User: The target, an SRPBCC domain-containing protein from an unclassified Hyphomicrobium, presents a strand edge and a neighboring helix where hydrophobic and charged side chains mingle. How can a 74-residue minibinder suit both?

Target: MNAPANLVVKRIISGSPEEVFEAWTQPPLMRQWLAPGENEVVEAHTDVRVGGRFQIRSIAPDRTLHTIDGQYRELAAGRRIVMTWSYSGPVELLCRMETLLEIDFVSAPGGRTALTLVQTQIATQDALEAYRDGWPTCFEKLERSFGAMKNS

Starting binder: MIKGENYEITVEGNEIFIKLKDGRLLLYIFDPEEMRGLYESEEEYEEAKKEVEEILKEEMEEELKEIIEELKNQ

Backbone model:
């Protein structure tokens, strides 16, 4: 029996839960990391409240536009986000699919965060693989951004 | 590769994949090179690296244990 595809991503991030939560919700910080691979965020908007909407636009090296938008369903500052996550752009296998993200930010030793991202409502195996491949590349950038801030 | 009755574990670079029998995919990321810029000395970096690795390993083991028990009860 085929259950809906679920993706769980876990990583330790070298910033506090409050800092990592802000990196997910504050547009200047989101611009540093919230696009996969070589894509670059060019615009981010957030209305950080339950029911508020957000949008992230990024540009690939081939100049194509990739858009993520959604709505916040739950917000506990420094601890948890639940939000919808929908893609539009040239990657057709991700289009017209509203997924759900649940992100927990748990304090870890050394001023770190144990981050858990759960993505559900991924309707196809191809979409699961695309999100599986994309999230690690985003998290590389996120971790790198904390290193840059500390050394600046 | 490690196989159990209800799971399969593979490692690819900085990523550990756990495929569950019910179709779920768990991905654990340990990328210590990205941490290097946070530390002034090799000793501090190696200590932090070890700490992060242990935290992630413990979380992975605990979660897998809980999921396997869950799958046995289905």
């Amino acid at each position: 029996m085929n259950a809906p595809a679920n993706l769980v991503v876990k990583r330790i991030i070298s910033g506090s839960p409050e800092e990592v939560f802000e990196a997910w919700t504050q547009p200047p910080l989101m611009r540093q990391w919230l696009a996969p691979g070589e894509n670059e965020v060019v615009e981010a908007h957030t209305d950080v409240r339950v029911g508020g909407r957000f949008q992230i636009r990024s540009i690939a090296p081939d100049r194509t536009l990739h858009t993520i938008d959604g709505q916040y369903r739950e917000l506990a500052a420094g601890r948890r986000i639940v939000m919808t996550w929908s893609y539009s752009g040239p990657v057709e296998l991700l289009c017209r699919m509203e997924t759900l993200l649940e992100i927990d930010f748990v304090s870890a030793p050394g001023g770190r965060t144990a981050l858990t991202l759960v993505q559900t409502q991924i309707a196809t195996q191809d979409a699961l693989e695309a999100y599986r491949d994309g999230w690690p590349t985003c998290f590389e950038k996120l971790e790198r951004s904390f290193g840059a801030m500390k050394n600046s | 590769m490690i196989k159990g009755e209800n799971y399969e574990i593979t490692v690819e670079g900085n990523e550990i994949f756990i495929k569950l029998k019910d179709g779920r995919l768990l991905l654990y990321i340990f990328d210590p090179e990205e941490m290097r810029g946070l530390y002034e000395s090799e000793e501090e970096y190696e200590e932090a690296k070890k700490e992060v690795e242990e935290i992630l390993k413990e979380e992975m083991e605990e979660e897998l244990k809980e999921i396997i028990e869950e799958l046995k009860n289905q």

Expert: The starting binder pairs its fourth strand with target N6, V8 and K10 through backbone hydrogen bonds. Its first helix meets the target helix around E143, and its second covers target I12 and R112. All structures and binding effects here are computed, not measured, and may be mistaken.

User: Binder L38, in the first helix, rests against target S14, F146, G147 and K150. What does L38Y do to predicted affinity?

Expert: It reduces it sharply. Tyrosine hydrogen-bonds to target E143 but loses F146 and K150. The rigid ring probably fits poorly where leucine sits.

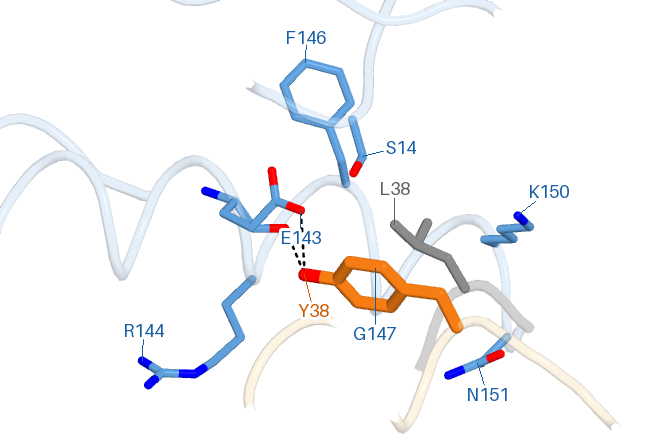
L38Y near target S14, E143, F146 and K150, with the old side chain gray, the new one orange and target residues blue. Each close-up shows one of several predicted models, with close polar atoms joined by dashes; the text counts only contacts that most of the models share.

User: Binder E59, in the second helix, grazes target K10, I12 and A114. Is L38K+E59R predicted to bind less well than the current lead, which is still the starting binder?

Expert: Yes, weaker binding is predicted. The binder shifts, with the lysine pairing with target E40 and the arginine with target E43, while binder G37 loses its hydrogen bond to target N151. The added positive charges may favor a different acidic patch.

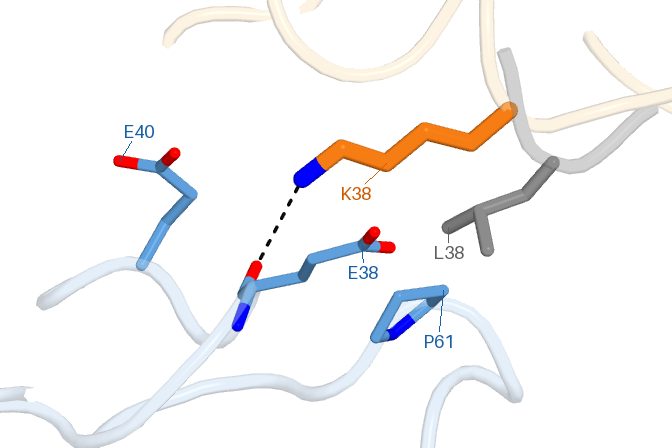
L38K near target E38, E40 and P61, with the binders superimposed.

User: Binder R24, on the pairing strand, touches target N6, and binder E51 forms a salt bridge with target R112. Is binding impaired by R24K+E51V?

Expert: Yes, severely, in the prediction. No reliable placement emerges, so contacts cannot explain the loss. Valine cannot make that salt bridge, but either change could be responsible.

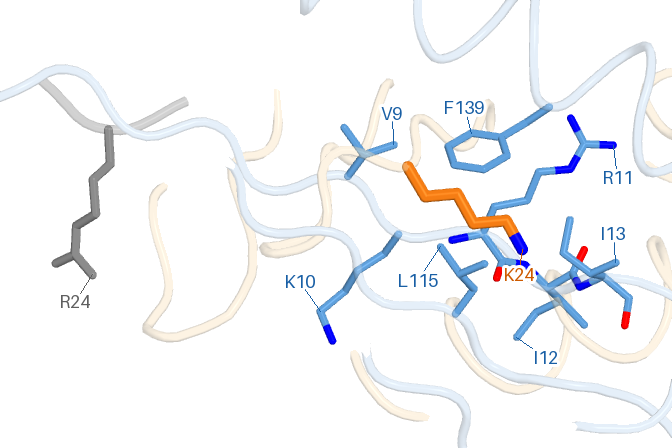
R24K overlaid on the earlier pose, near target V9, K10, R11 and I12.

User: Binder L56, in the second helix, lies against target K10 and I12. Which way does binding move with R24E+L56A?

Expert: Steeply downward, as modelled, with no convincing complex. Reversing a charge and shrinking a hydrophobic contact could each hurt.

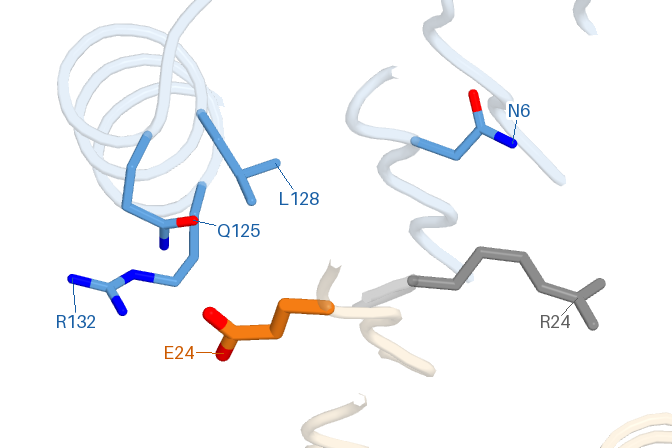
R24E overlaid on the earlier pose, near target N6, Q125, L128 and R132.

User: Binder I29 bonds to the backbone of target K10 and touches V9, R11 and P136. Binder E34 pairs with target R144, close to E140 and E143. Would I29V+E34Q leave binding unaffected?

Expert: No, predicted binding drops greatly, and the binder's position becomes uncertain. Both changes look mild, but lost packing or the lost salt bridge might matter.

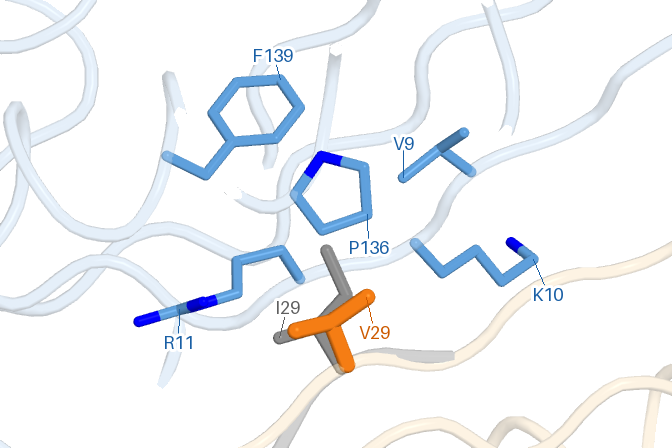
I29V near target V9, K10, R11 and P136.

User: Binder L25 and L27 both pair with the target strand. The first also touches target L7 and R132, the second V9 and P136. Is L25I+L27F beneficial, detrimental or neutral?

Expert: Strongly detrimental, by prediction, with no dependable bound structure. Isoleucine's branching or phenylalanine's bulk could disturb the pairing; this step cannot separate them.

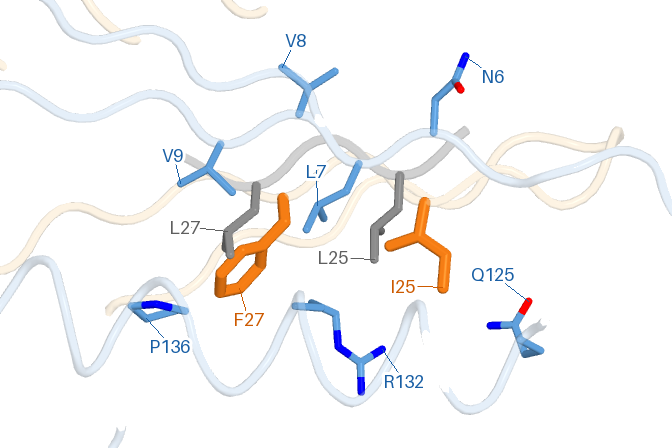
L25I and L27F near target L7, V9, R132 and P136.

User: The backbone of binder L27 bonds to target V8 and K10. What does L27P do to affinity?

Expert: It greatly reduces predicted affinity, leaving no credible docking. Proline lacks the backbone NH used in strand pairing, a likely cause.

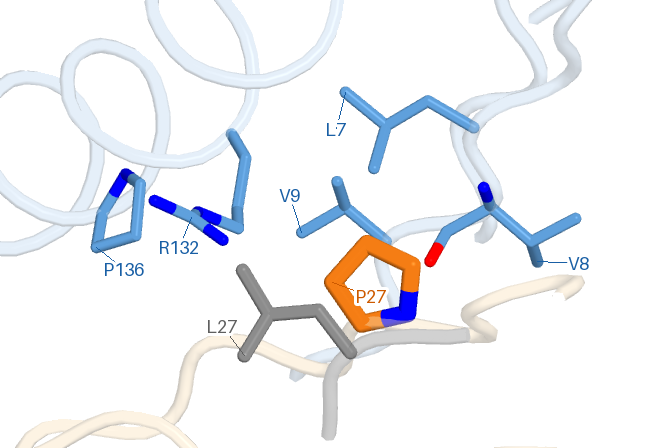
L27P overlaid on the earlier pose, near target V8, V9 and P136.

User: Binder F17, on the third strand, leans on target R132, as L25 does. Is F17L+L25I expected to bind less well than the current lead?

Expert: No, better binding is predicted, and this becomes the current lead. Leucine still touches target R132, while isoleucine keeps the backbone bonds and adds target L128. Packing may be snugger, though neither change earns sole credit. Since L25I is acceptable here, L27F looks the likelier problem in the earlier pair.

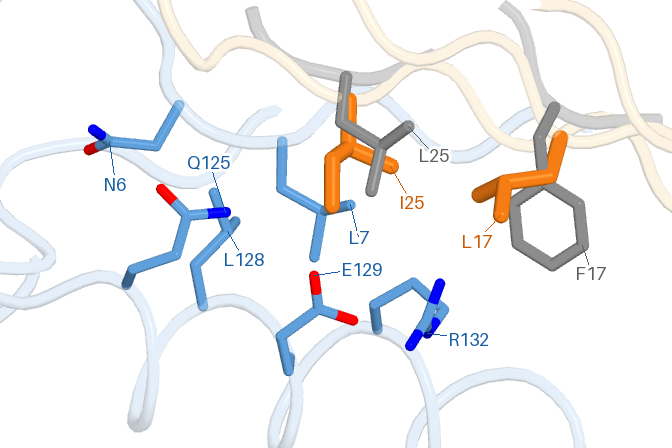
F17L and L25I near target L7, L128 and R132.

User: Binder Y39, in a loop, hydrogen-bonds to target R112, which binder A48 just brushes. Does Y39E+A48G impair binding?

Expert: Yes, the computed impairment is large. Neither new residue keeps a steady target contact, and the binder shifts, losing its L17 contact with target R132. Glutamate may lack tyrosine's reach, and glycine may loosen the second helix.

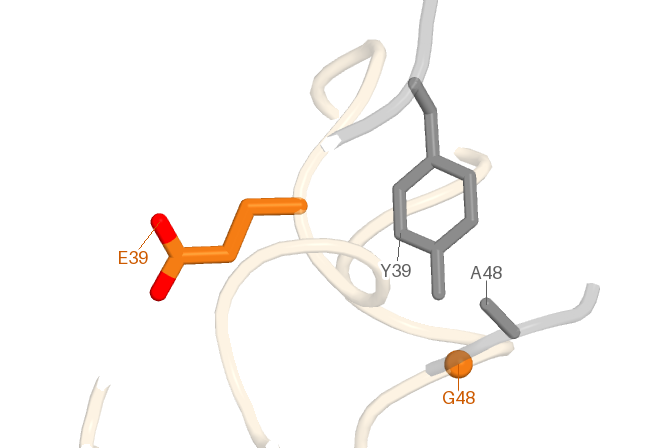
Y39E and A48G with the binders superimposed and no target residue close enough to draw.

User: In the current lead, binder L38 sits against target G147. Which direction does L38A take binding?

Expert: Downward, the prediction says. Alanine only skims target S14, G147 and K150, so it is probably too short to fill the space.

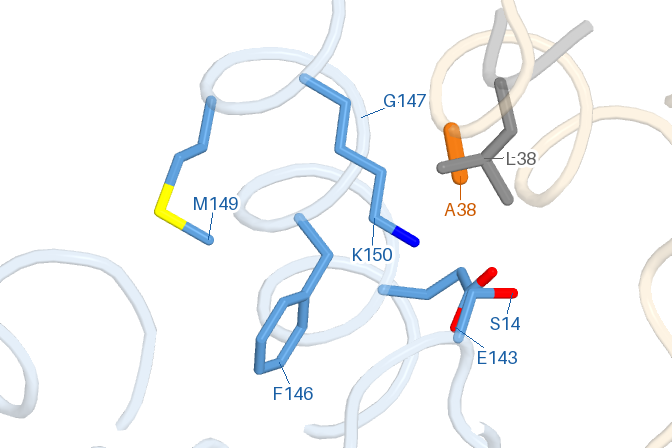
L38A near target S14, F146, G147 and K150.

User: Binder L27 still nestles against target V9 and P136. Is it true that L27Y leaves binding unaffected?

Expert: No, binding is expected to fall heavily, and no trustworthy complex forms. Together with L27F, this suggests too little room for an aromatic ring.

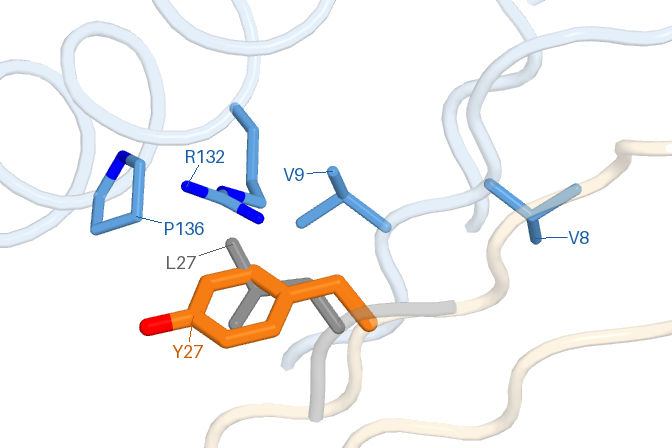
L27Y near target V8, V9, R132 and P136.

User: Binder E63, in the second helix, touches target K10 and forms a salt bridge with it. Which label fits E63D: beneficial, detrimental or neutral?

Expert: Beneficial, as predicted, so it joins the current lead. Aspartate keeps the bridge; binder L26 gains contact with target V8, while binder I25 loses target R132. A shorter acid may pair with less loss of flexibility, but the contacts do not clearly explain the gain.

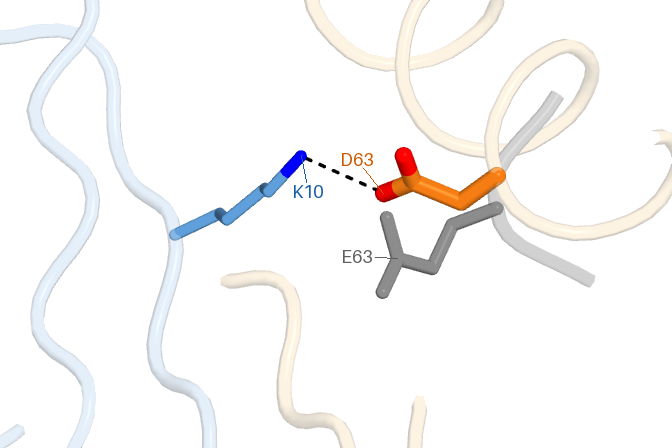
E63D beside target K10.

User: Binder L38 now touches target G147 and K150, and binder V52 touches target I12 and R112. What does L38R+V52A do to affinity?

Expert: It leaves predicted affinity about the same, so neither is kept. Arginine pairs with target E143 and hydrogen-bonds to S14. Alanine retains target I12 but loses R112, as does binder Y39. Gains may offset losses.

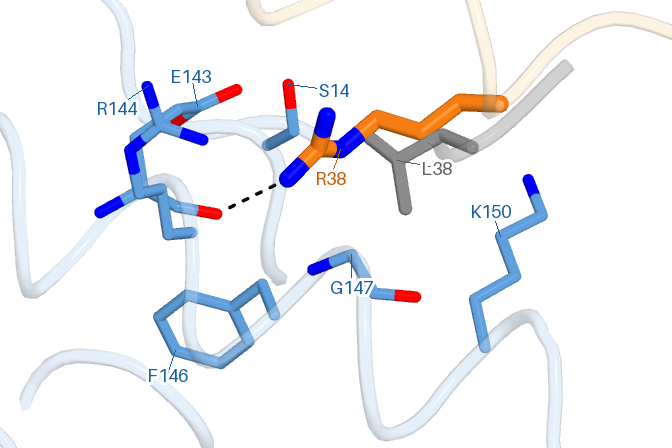
L38R near target S14, E143, G147 and K150.

User: Binder E34 lies among target E140, E143 and R144, while binder E59 has only glancing contacts. Is E34H+E59W expected to bind less well?

Expert: Yes, weaker binding is predicted. Histidine touches those three residues without the salt bridge. Tryptophan covers target K10, I12 and A114, but binder L56 loses K10. The added bulk may displace useful packing.

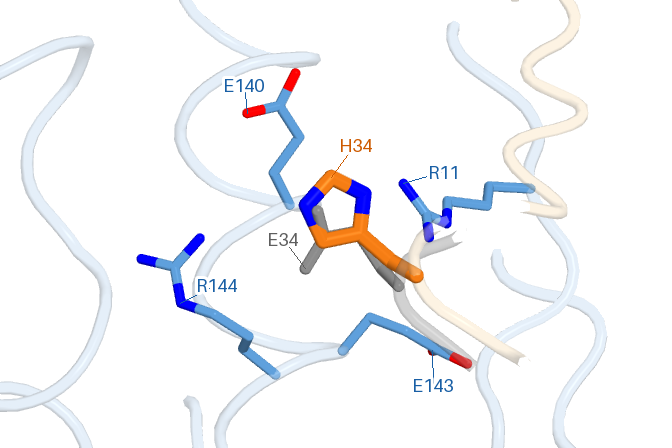
E34H near target R11, E140, E143 and R144.

User: Binder Y39 and V52 both meet target R112, and V52 also meets I12. Is binding impaired by Y39W+V52Y?

Expert: Yes, heavily, in the model. Tryptophan touches target R112 without hydrogen-bonding to it, while the new tyrosine keeps valine's contacts and bonds to target S14. The lost bond or crowding by two large rings could be responsible.

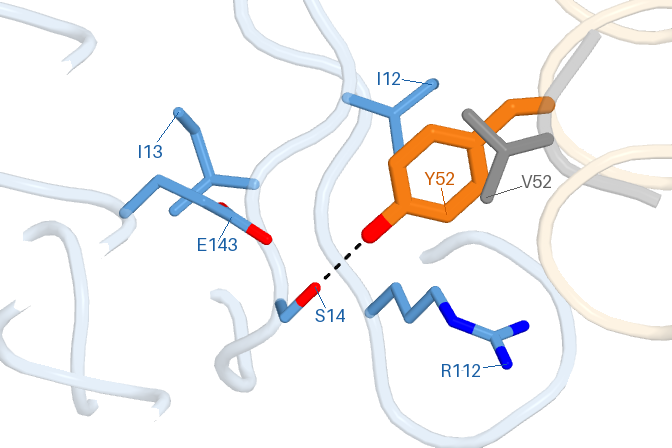
V52Y near target I12, S14 and R112.

User: Binder E34 and D63 form salt bridges with target R144 and K10, respectively. Which way does E34D+D63A move binding?

Expert: Predicted binding deteriorates greatly. Aspartate pairs with target R11 and R144 but remains near E140's negative charge. Alanine makes no lasting contact, and binder E59 takes over target K10. Losing the bridge from position 63 may be costly, though it is not isolated here.

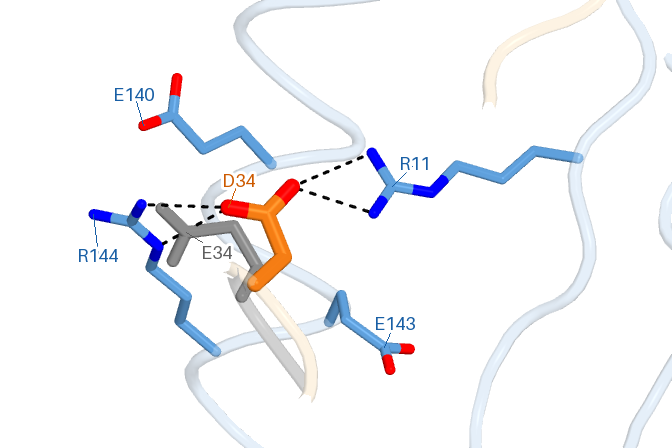
E34D near target R11, E140, E143 and R144.

User: Binder E51, in the second helix, still pairs with target R112. Would E51Q leave binding unaffected?

Expert: Yes, essentially unaffected in the prediction, and the current lead stays. Glutamine hydrogen-bonds to target R112, suggesting that a neutral polar partner suffices.

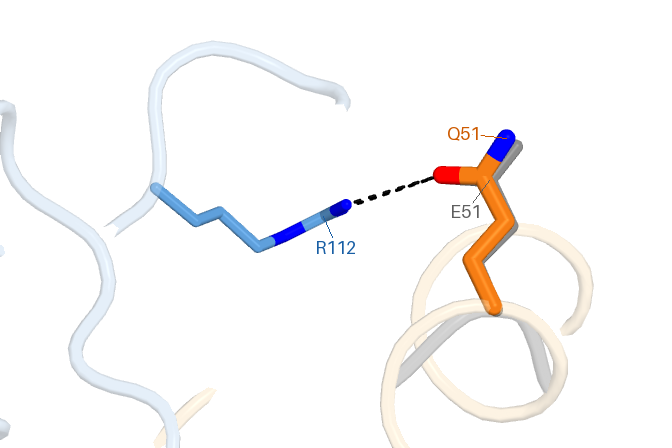
E51Q beside target R112.

User: Binder E34 sits between target R144's attraction and E140's repulsion, while binder E40, in a loop, has no steady target contact. Is E34A+E40D beneficial, detrimental or neutral?

Expert: Beneficial, according to the prediction, and both are kept. Alanine touches target E143 and R144, and binder D40 stays clear. Binder M35 gains target E143, and binder L38 gains target S14. A small neutral residue may let the helix settle closer. Removing charge may not be enough, since the glutamine and histidine variants fare worse, but every change at 34 comes with a partner.

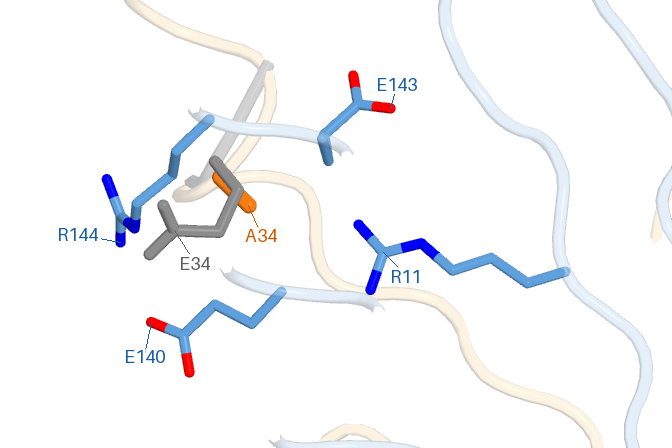
E34A near target R11, E140, E143 and R144.

User: Which design is best overall, and what does this target want?

Expert: The best carries F17L+L25I+E34A+E40D+E63D and is predicted to bind far better than the start.

Final binder: MIKGENYEITVEGNEILIKLKDGRILLYIFDPEAMRGLYDSEEEYEEAKKEVEEILKEEMEEDLKEIIEELKNQ

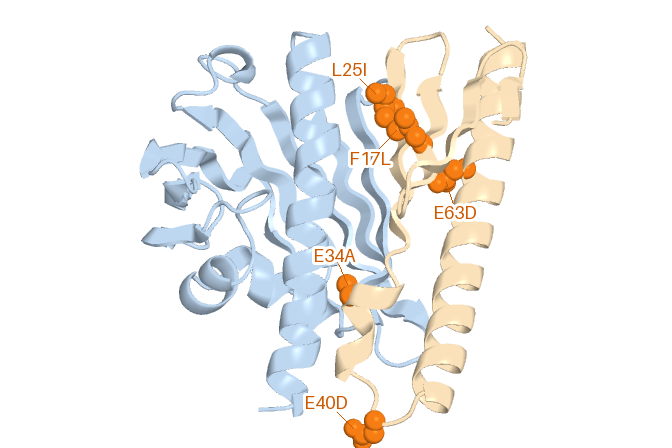
The whole final complex, target pale blue and binder pale orange, with side chains that differ from the start as orange spheres.

The predictions favor a paired strand with aliphatic side chains at binder 25, 27 and 29, against target L7, V9 and P136, with leucine at binder 17 nearby. On the target helix, they favor leucine at binder 38 and, tentatively, alanine at 34.

They also favor hydrophobic cover for target I12 from binder V52 and I55, a short acid at binder 63 for target K10, and hydrogen-bonding partners for target R112: tyrosine at binder 39 and glutamate or glutamine at 51.

They disfavor proline or aromatic rings at binder 27, and tyrosine or alanine at 38. Large rings at binder 52 and 59 are also suspect, though that evidence comes only from paired changes.